Interviewer: The target is lipoate--protein ligase from Thermoprotei: MLRKFVFKAKKGLIRVKVDANGTIHEIQITGDFFIYPEEALPLLEKKLIGTPYEKEEVKRAISSFVRENNVQMPFVTEEDFVRAIMGES

The starting antibody Fv, with heavy (HC) and light (LC) chains each numbered sequentially, is: VH: QVQLVQSGAEVKKPGASVKVSCKASGYLKILDDIHWVRQAPGQGLEWMGYILLAIGDTNYHQNFKDRVTMTRDTSISTAYMELSRLRSDDTAVYYCARGKDEYSPYGALAPWGQGTTVTVSS VL: DIVMSQSPSSLSASVGDRVTITCKSSQSIYNLVYEKYRLAWYQQKPGKSPKLLIYWADTLDSGVPDRFSGSGSGTDFTLTISSLQPEDFATYYCQQYPNGITFGQGTKLEIK

Co-folded model of the target and the binder:
Amino acid sequence: MLRKFVFKAKKGLIRVKVDANGTIHEIQITGDFFIYPEEALPLLEKKLIGTPYEKEEVKRAISSFVRENNVQMPFVTEEDFVRAIMGES
Amino acid sequence: QVQLVQSGAEVKKPGASVKVSCKASGYLKILDDIHWVRQAPGQGLEWMGYILLAIGDTNYHQNFKDRVTMTRDTSISTAYMELSRLRSDDTAVYYCARGKDEYSPYGALAPWGQGTTVTVSS
Amino acid sequence: DIVMSQSPSSLSASVGDRVTITCKSSQSIYNLVYEKYRLAWYQQKPGKSPKLLIYWADTLDSGVPDRFSGSGSGTDFTLTISSLQPEDFATYYCQQYPNGITFGQGTKLEIK
Repeated sequence: MLRKFVFKAKKGLIRVKVDANGTIHEIQITGDFFIYPEEALPLLEKKLIGTPYEKEEVKRAISSFVRENNVQMPFVTEEDFVRAIMGES
Repeated sequence: QVQLVQSGAEVKKPGASVKVSCKASGYLKILDDIHWVRQAPGQGLEWMGYILLAIGDTNYHQNFKDRVTMTRDTSISTAYMELSRLRSDDTAVYYCARGKDEYSPYGALAPWGQGTTVTVSS
Repeated sequence: DIVMSQSPSSLSASVGDRVTITCKSSQSIYNLVYEKYRLAWYQQKPGKSPKLLIYWADTLDSGVPDRFSGSGSGTDFTLTISSLQPEDFATYYCQQYPNGITFGQGTKLEIK
């Protein structure tokens, strides 16, 4: 089931296209935010494929990814990405 | 331009294990996913799984998940596939291949390694 | 797994012929996010690794001659060689890649 979300963070905008049916089959994350290193976003998208489409599972995947890869996001938070992916405004 | 170079042919007995290496000769992007595909003599292509090089995450096809282990060593730009408890029907050419899609591990595969022949004979 | 059915299993043709090879998927392989079909075509010569020809059903890979083309929709896909050359005699495989990777059984293209 294809879902499209736009989440307004304090200092940025996160757009998500997600196709999920129990698990994430495809995800595209775009918008107006900074993330470092520059390869972090495509790698996160790859890691999320196959993740159960449930808030706690997505949160755990993002949290472990950010920590394990020393990801820096100066103006958006991990929770902003979780909310954007799950469609919470 | 990436080229994938695999380790040499192996002859094994039933019950043994084999570990095949796949080295990028050139710059291997940390984002790359490496897939393993085998081809038994006179047969088609059989996908075994992939590894994400940056984080080591793997996804194995159900037919292999109890016997296959995929690993990598990013310091030498090398991926590995180990298949345990070998049987005669594991005789095949084993290929590594790079996933072409930047945003999904499920994509077309290019380039391919030259293949590694593994022969399992009693 | 999604089953990919290729036809014909073998084909004889002459240099200069127009050749078509078909591939059918057991279910939709349409990608809703990218709005394209997740289908690739490969060429394999004896003793060699597969070579990617086409991905996203109709996108030619870099360096592949434009006599190769891909088409299709729904579950039915076609690889076309518009004017067969001596170097095109090989086995051709289709591949689907939503939620895993499955190859068709192959089509052997032989000289008549």

Designer: All structures and binding effects here are computed, not measured.

Interviewer: What does HC D33->E do in the first round?

Designer: It underperforms the starting design in silico. HC D33, in CDR-H1, forms a salt bridge with target K46, while the variant has no reliable pose. Glutamate keeps the charge, so its extra length is the likely problem.

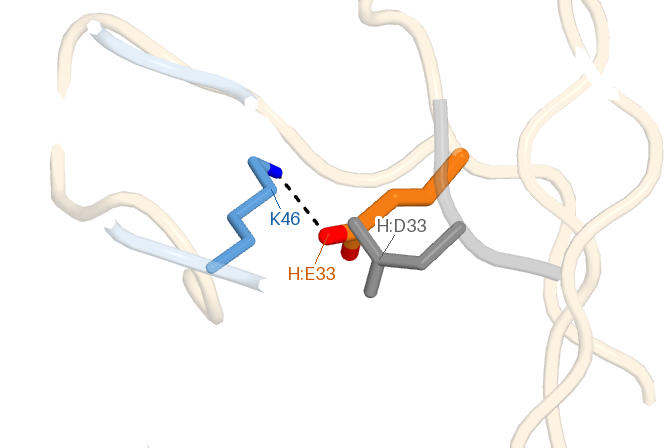
HC D33->E beside target K46, with the old side chain gray, the new one orange and target residues blue. Dashes in these pictures mark polar contacts in a single prediction; a bond that most other predictions lack is treated as absent in the text.

Interviewer: And LC V33->Y, in CDR-L1?

Designer: It ranks far lower. The valine rests against target K17 and E26, and with tyrosine the complex becomes uncertain. A large ring may not fit against these strands.

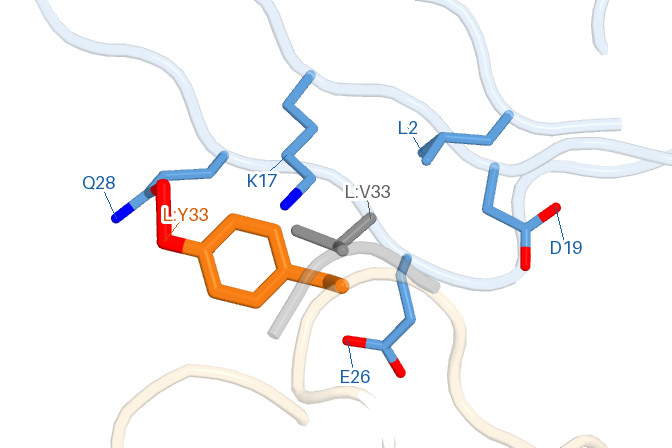
LC V33->Y among target L2, K17, D19, E26 and Q28.

Interviewer: How about HC L31->I + HC D57->L?

Designer: The pair ranks about level, so the start remains the incumbent. HC I31 keeps the packing against target E39, P42 and L43 and the backbone hydrogen bond to K46. In CDR-H2, HC L57 trades a salt bridge with target K47 for packing, and HC L52 gains contact with target L43, which may compensate.

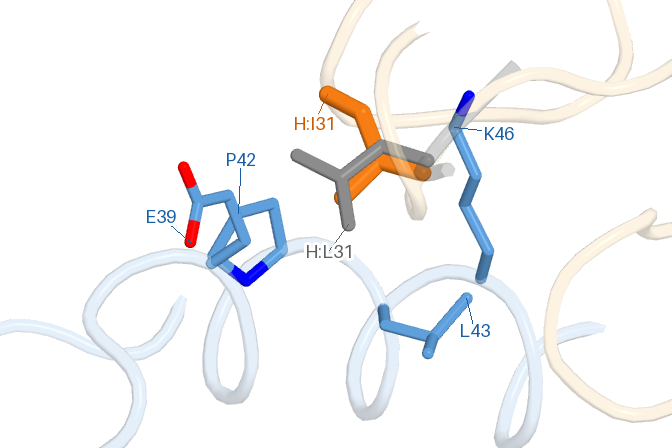
HC L31->I with target E39, P42, L43 and K46.

Interviewer: What happens with HC S104->D, in CDR-H3?

Designer: The predicted effect is strongly negative. The serine only grazes target E26, K46 and I49, and the variant cannot be placed with confidence. An added negative charge near target E26 could be unfavorable.

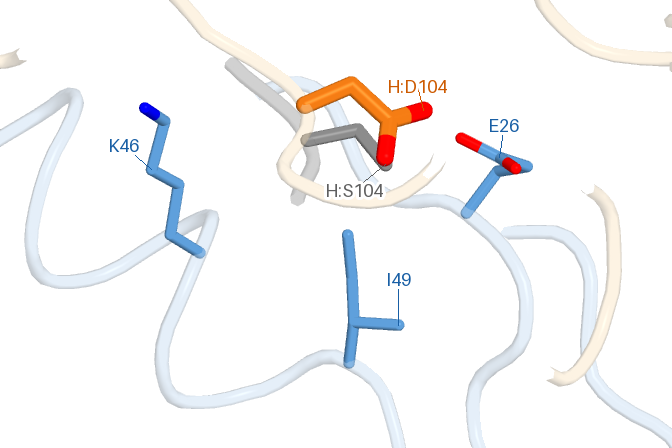
HC S104->D near target E26, K46 and I49.

Interviewer: And HC D57->E + LC N31->H?

Designer: That scores far below the incumbent. HC D57 pairs with target K47, and LC N31 hydrogen-bonds to target E26. Larger replacements might upset either contact, but no dependable pose emerges, and neither mutation can be blamed alone.

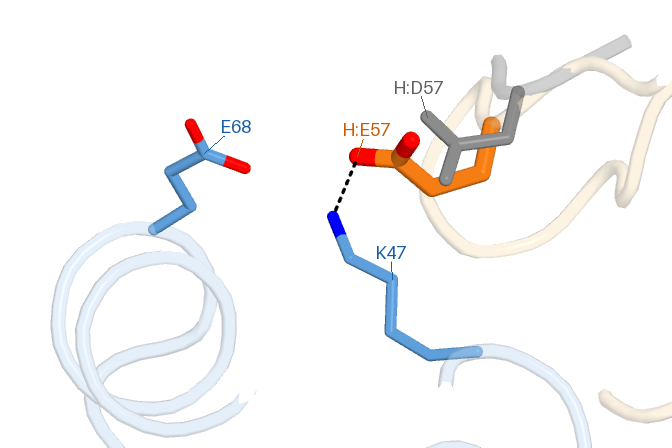
HC D57->E with target K47 and E68.

Interviewer: Where does HC Y106->R land?

Designer: About even, and it is not kept. Both residues lie against target I49, with arginine's long aliphatic stem perhaps standing in for the ring. HC D101 loses its backbone hydrogen bond to target K46 at no clear net cost.

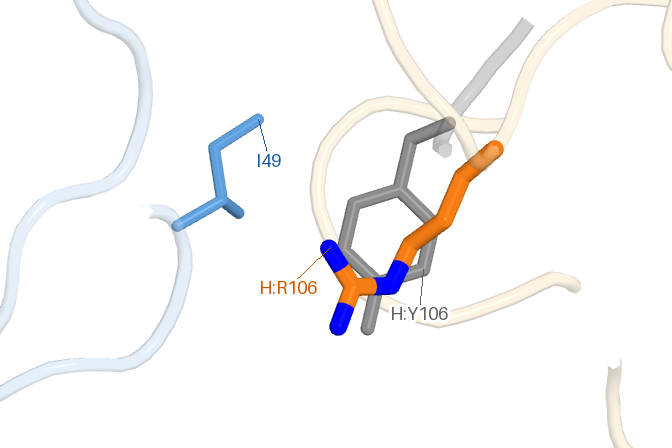
HC Y106->R beside target I49.

Interviewer: What about HC L31->D + HC S104->W?

Designer: It comes out far behind in the prediction. A charge replaces the leucine against target P42 and L43, and a bulky ring replaces a serine at the fringe of contact. Either could be disruptive, and the pose is too uncertain to say which.

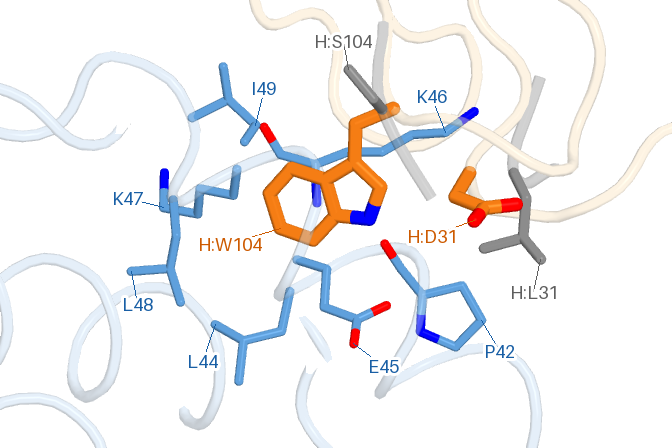
HC L31->D + HC S104->W laid onto the incumbent's pose, with target P42 and L44 through I49.

Interviewer: And HC L52->D + HC E102->Q?

Designer: This pair underperforms badly in silico. HC L52 leans on target K46, while HC E102 just brushes target P42 and K46. The variant has no trustworthy pose. Lost hydrophobic packing is a plausible cause, though the mutations are not separated.

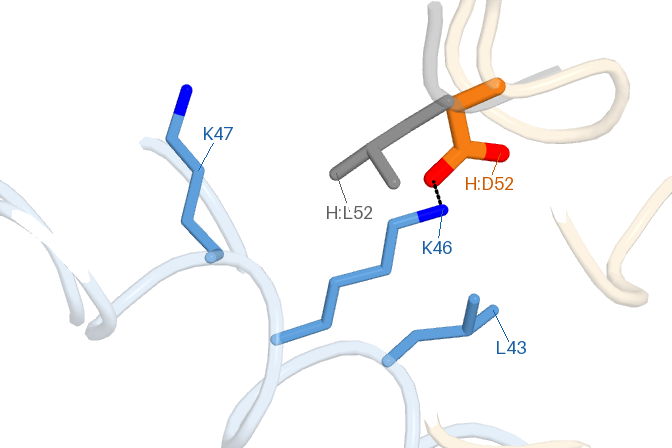
HC L52->D with target L43, K46 and K47.

Interviewer: How does HC E102->D + LC P98->Y fare?

Designer: It ranks higher and becomes the incumbent. HC D102 stays as peripheral as the glutamate. In CDR-L3, the proline has no steady target contact, and tyrosine only skims target D19. LC V33 gains packing with target Q28, while LC N99 loses its hydrogen bond to target H25. These contacts do not readily explain the gain.

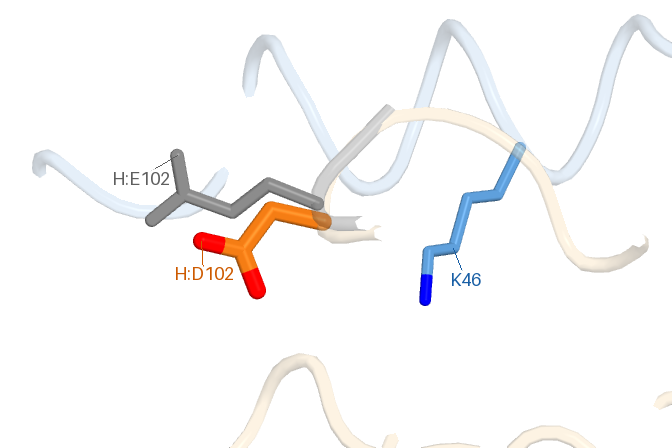
HC E102->D beside target K46.

Interviewer: On that background, what does HC Y103->H do?

Designer: It comes out ahead in the prediction and is carried forward. Tyrosine sits against target P42, whereas histidine hydrogen-bonds to target E45. A smaller ring with nitrogen donors may suit this acidic spot on the helix. LC N31 also gains packing against target E26.

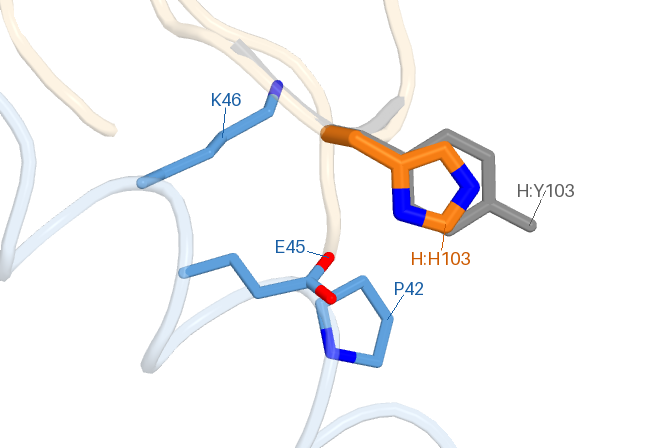
HC Y103->H with target P42, E45 and K46.

Interviewer: And HC L31->S?

Designer: The predicted effect is positive, giving a new incumbent. Serine gives up target E39 but keeps P42, L43 and the backbone hydrogen bond to K46. HC K29 now contacts target E39, HC I55 replaces HC A54 against target L43, and LC Y98 gains a backbone hydrogen bond to target H25. The smaller side chain may let its neighbors settle better.

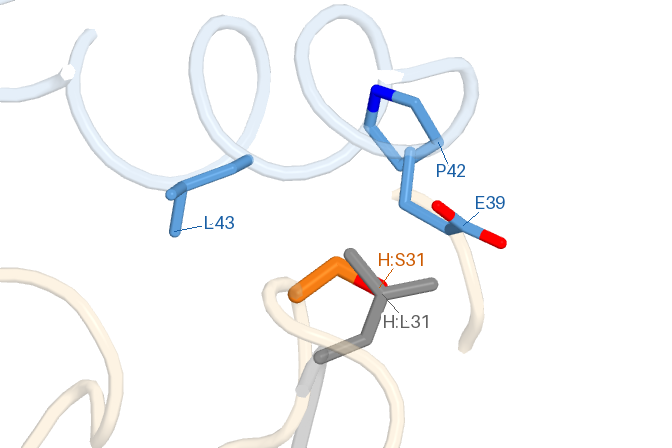
HC L31->S with target E39, P42 and L43.

Interviewer: What does HC D33->E do in this setting?

Designer: It scores below the incumbent. The salt bridge to target K46 survives, and new contacts include hydrogen bonds from HC Y27 to target E39 and HC S104 to target E26. But HC L52 leaves target K46, HC Y106 leaves target I49, and LC Y98 loses its bond to target H25. The longer acid seems to shift the surrounding fit.

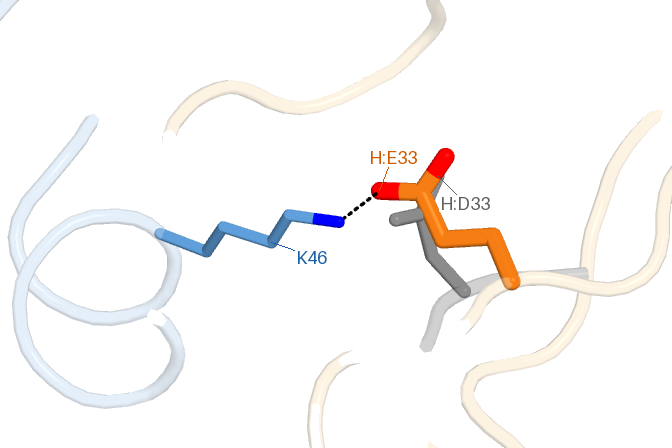
HC D33->E and target K46.

Interviewer: How about LC Y34->N?

Designer: The predicted effect is neutral, so tyrosine stays. Its ring covers target E26 and Q28, while asparagine scarcely reaches Q28. HC H103 picks up packing with target Q28, possibly offsetting the loss.

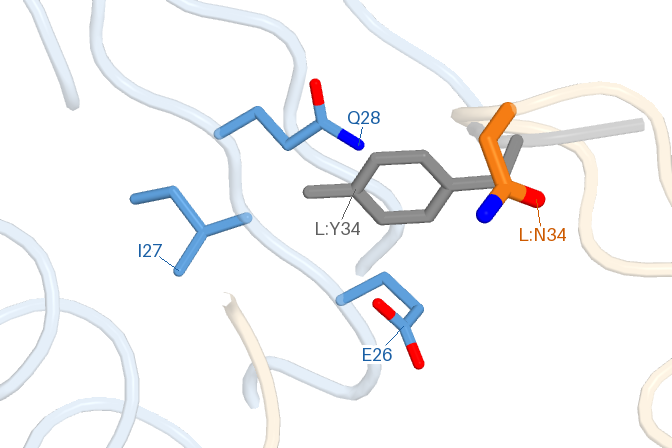
LC Y34->N with target E26, I27 and Q28.

Interviewer: And LC Y98->L?

Designer: It ranks alongside the incumbent and is not adopted. Tyrosine has packing and a backbone hydrogen bond with target H25, while leucine makes no lasting target contact. Those interactions therefore look dispensable.

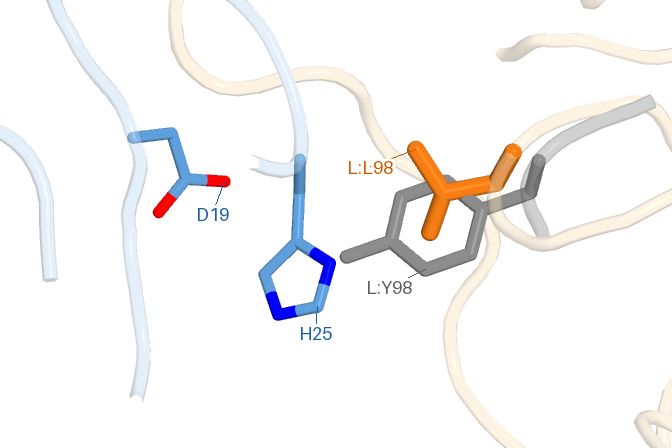
LC Y98->L near target D19 and H25.

Interviewer: What about the reversal, HC D102->E?

Designer: It scores about the same, and aspartate stays. Either acid merely grazes the target helix near P42 and K46. This hints that the earlier paired gain comes from LC position 98, perhaps from removing proline, since leucine serves too. The background has changed, though, so that is tentative.

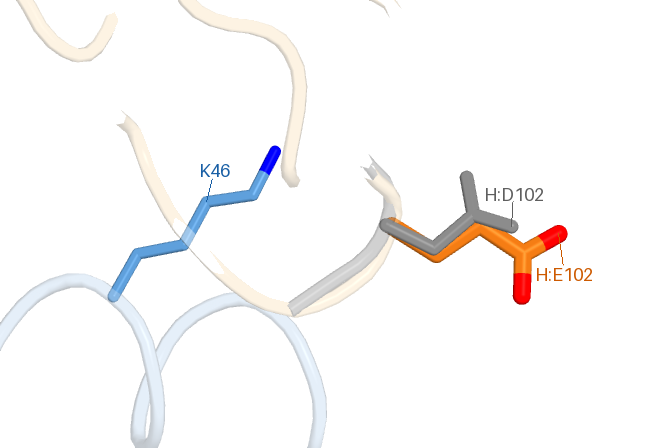
HC D102->E beside target K46.

Interviewer: And HC S31->N?

Designer: It comes out level in the prediction, leaving serine in place. Both touch target P42 and L43 and keep the backbone hydrogen bond to K46, so either small polar residue appears to suit.

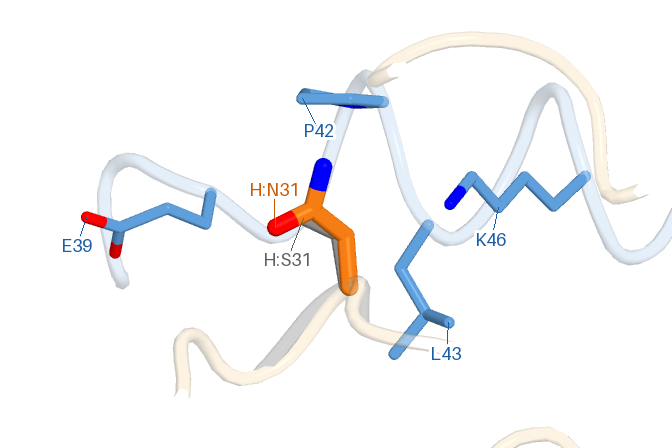
HC S31->N with target E39, P42, L43 and K46.

Interviewer: What happens with HC D102->R + HC P105->M?

Designer: It ranks far lower. Unlike the peripheral aspartate, arginine forms a salt bridge with target E39. Methionine keeps proline's contact with target I49 but loses K46. LC V33 gains contacts at target K17 and V18, yet HC Y106 and LC N31 lose packing, and LC Y98 loses its hydrogen bond. Reversing a charge or removing a rigid proline could each reshape CDR-H3.

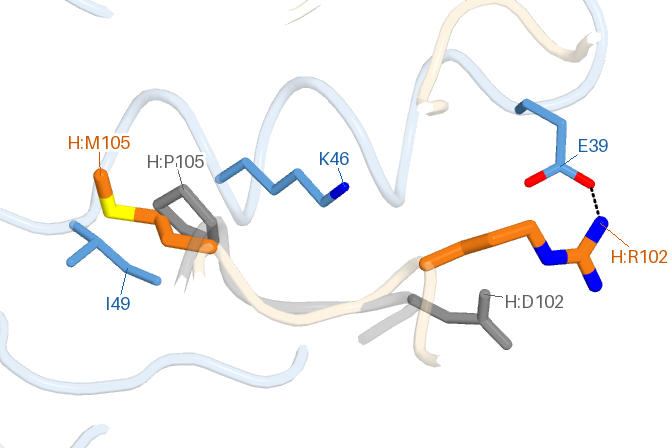
HC D102->R + HC P105->M with target E39, K46 and I49.

Interviewer: Which design is best overall?

Designer: The one carrying HC L31->S + HC E102->D + HC Y103->H + LC P98->Y. It far outperforms the start in silico and has a confidently predicted interface. Its sequence is: VH: QVQLVQSGAEVKKPGASVKVSCKASGYLKISDDIHWVRQAPGQGLEWMGYILLAIGDTNYHQNFKDRVTMTRDTSISTAYMELSRLRSDDTAVYYCARGKDDHSPYGALAPWGQGTTVTVSS VL: DIVMSQSPSSLSASVGDRVTITCKSSQSIYNLVYEKYRLAWYQQKPGKSPKLLIYWADTLDSGVPDRFSGSGSGTDFTLTISSLQPEDFATYYCQQYYNGITFGQGTKLEIK

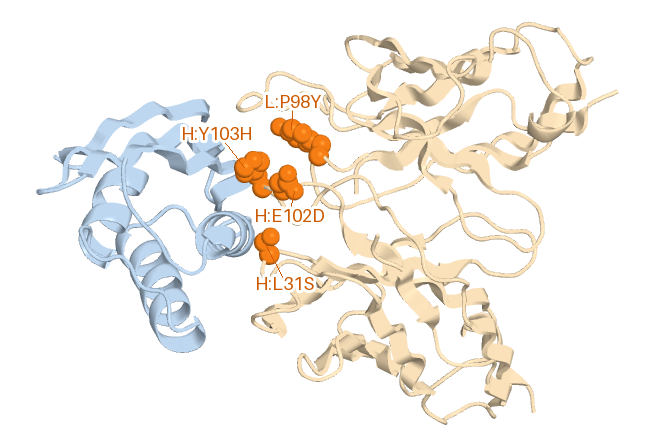
The whole final complex, with the target pale blue, the binder pale orange and side chains that differ from the start as orange spheres.

Interviewer: So what does this target want from a binder?

Designer: On the target's helical face, the predictions favor short acids opposite the lysines: HC D33 for target K46 and, less strictly, HC D57 for target K47. They also favor a small polar residue at HC 31 and histidine at HC 103, facing target E45. HC L52, I55, P105 and Y106 supply packing around target L43, K46, K47 and I49.

On the strands, LC N31 and R38 give target E26 a hydrogen bond and a salt bridge, with compact LC V33 alongside. LC 34, LC 98 and HC 106 tolerate some variety.

The predictions argue against glutamate at HC 33, tyrosine at LC 33 and aspartate at HC 104. Paired mutations also suggest caution with acids at HC 31 or 52, bulk at HC 104, and replacing LC N31 or HC P105.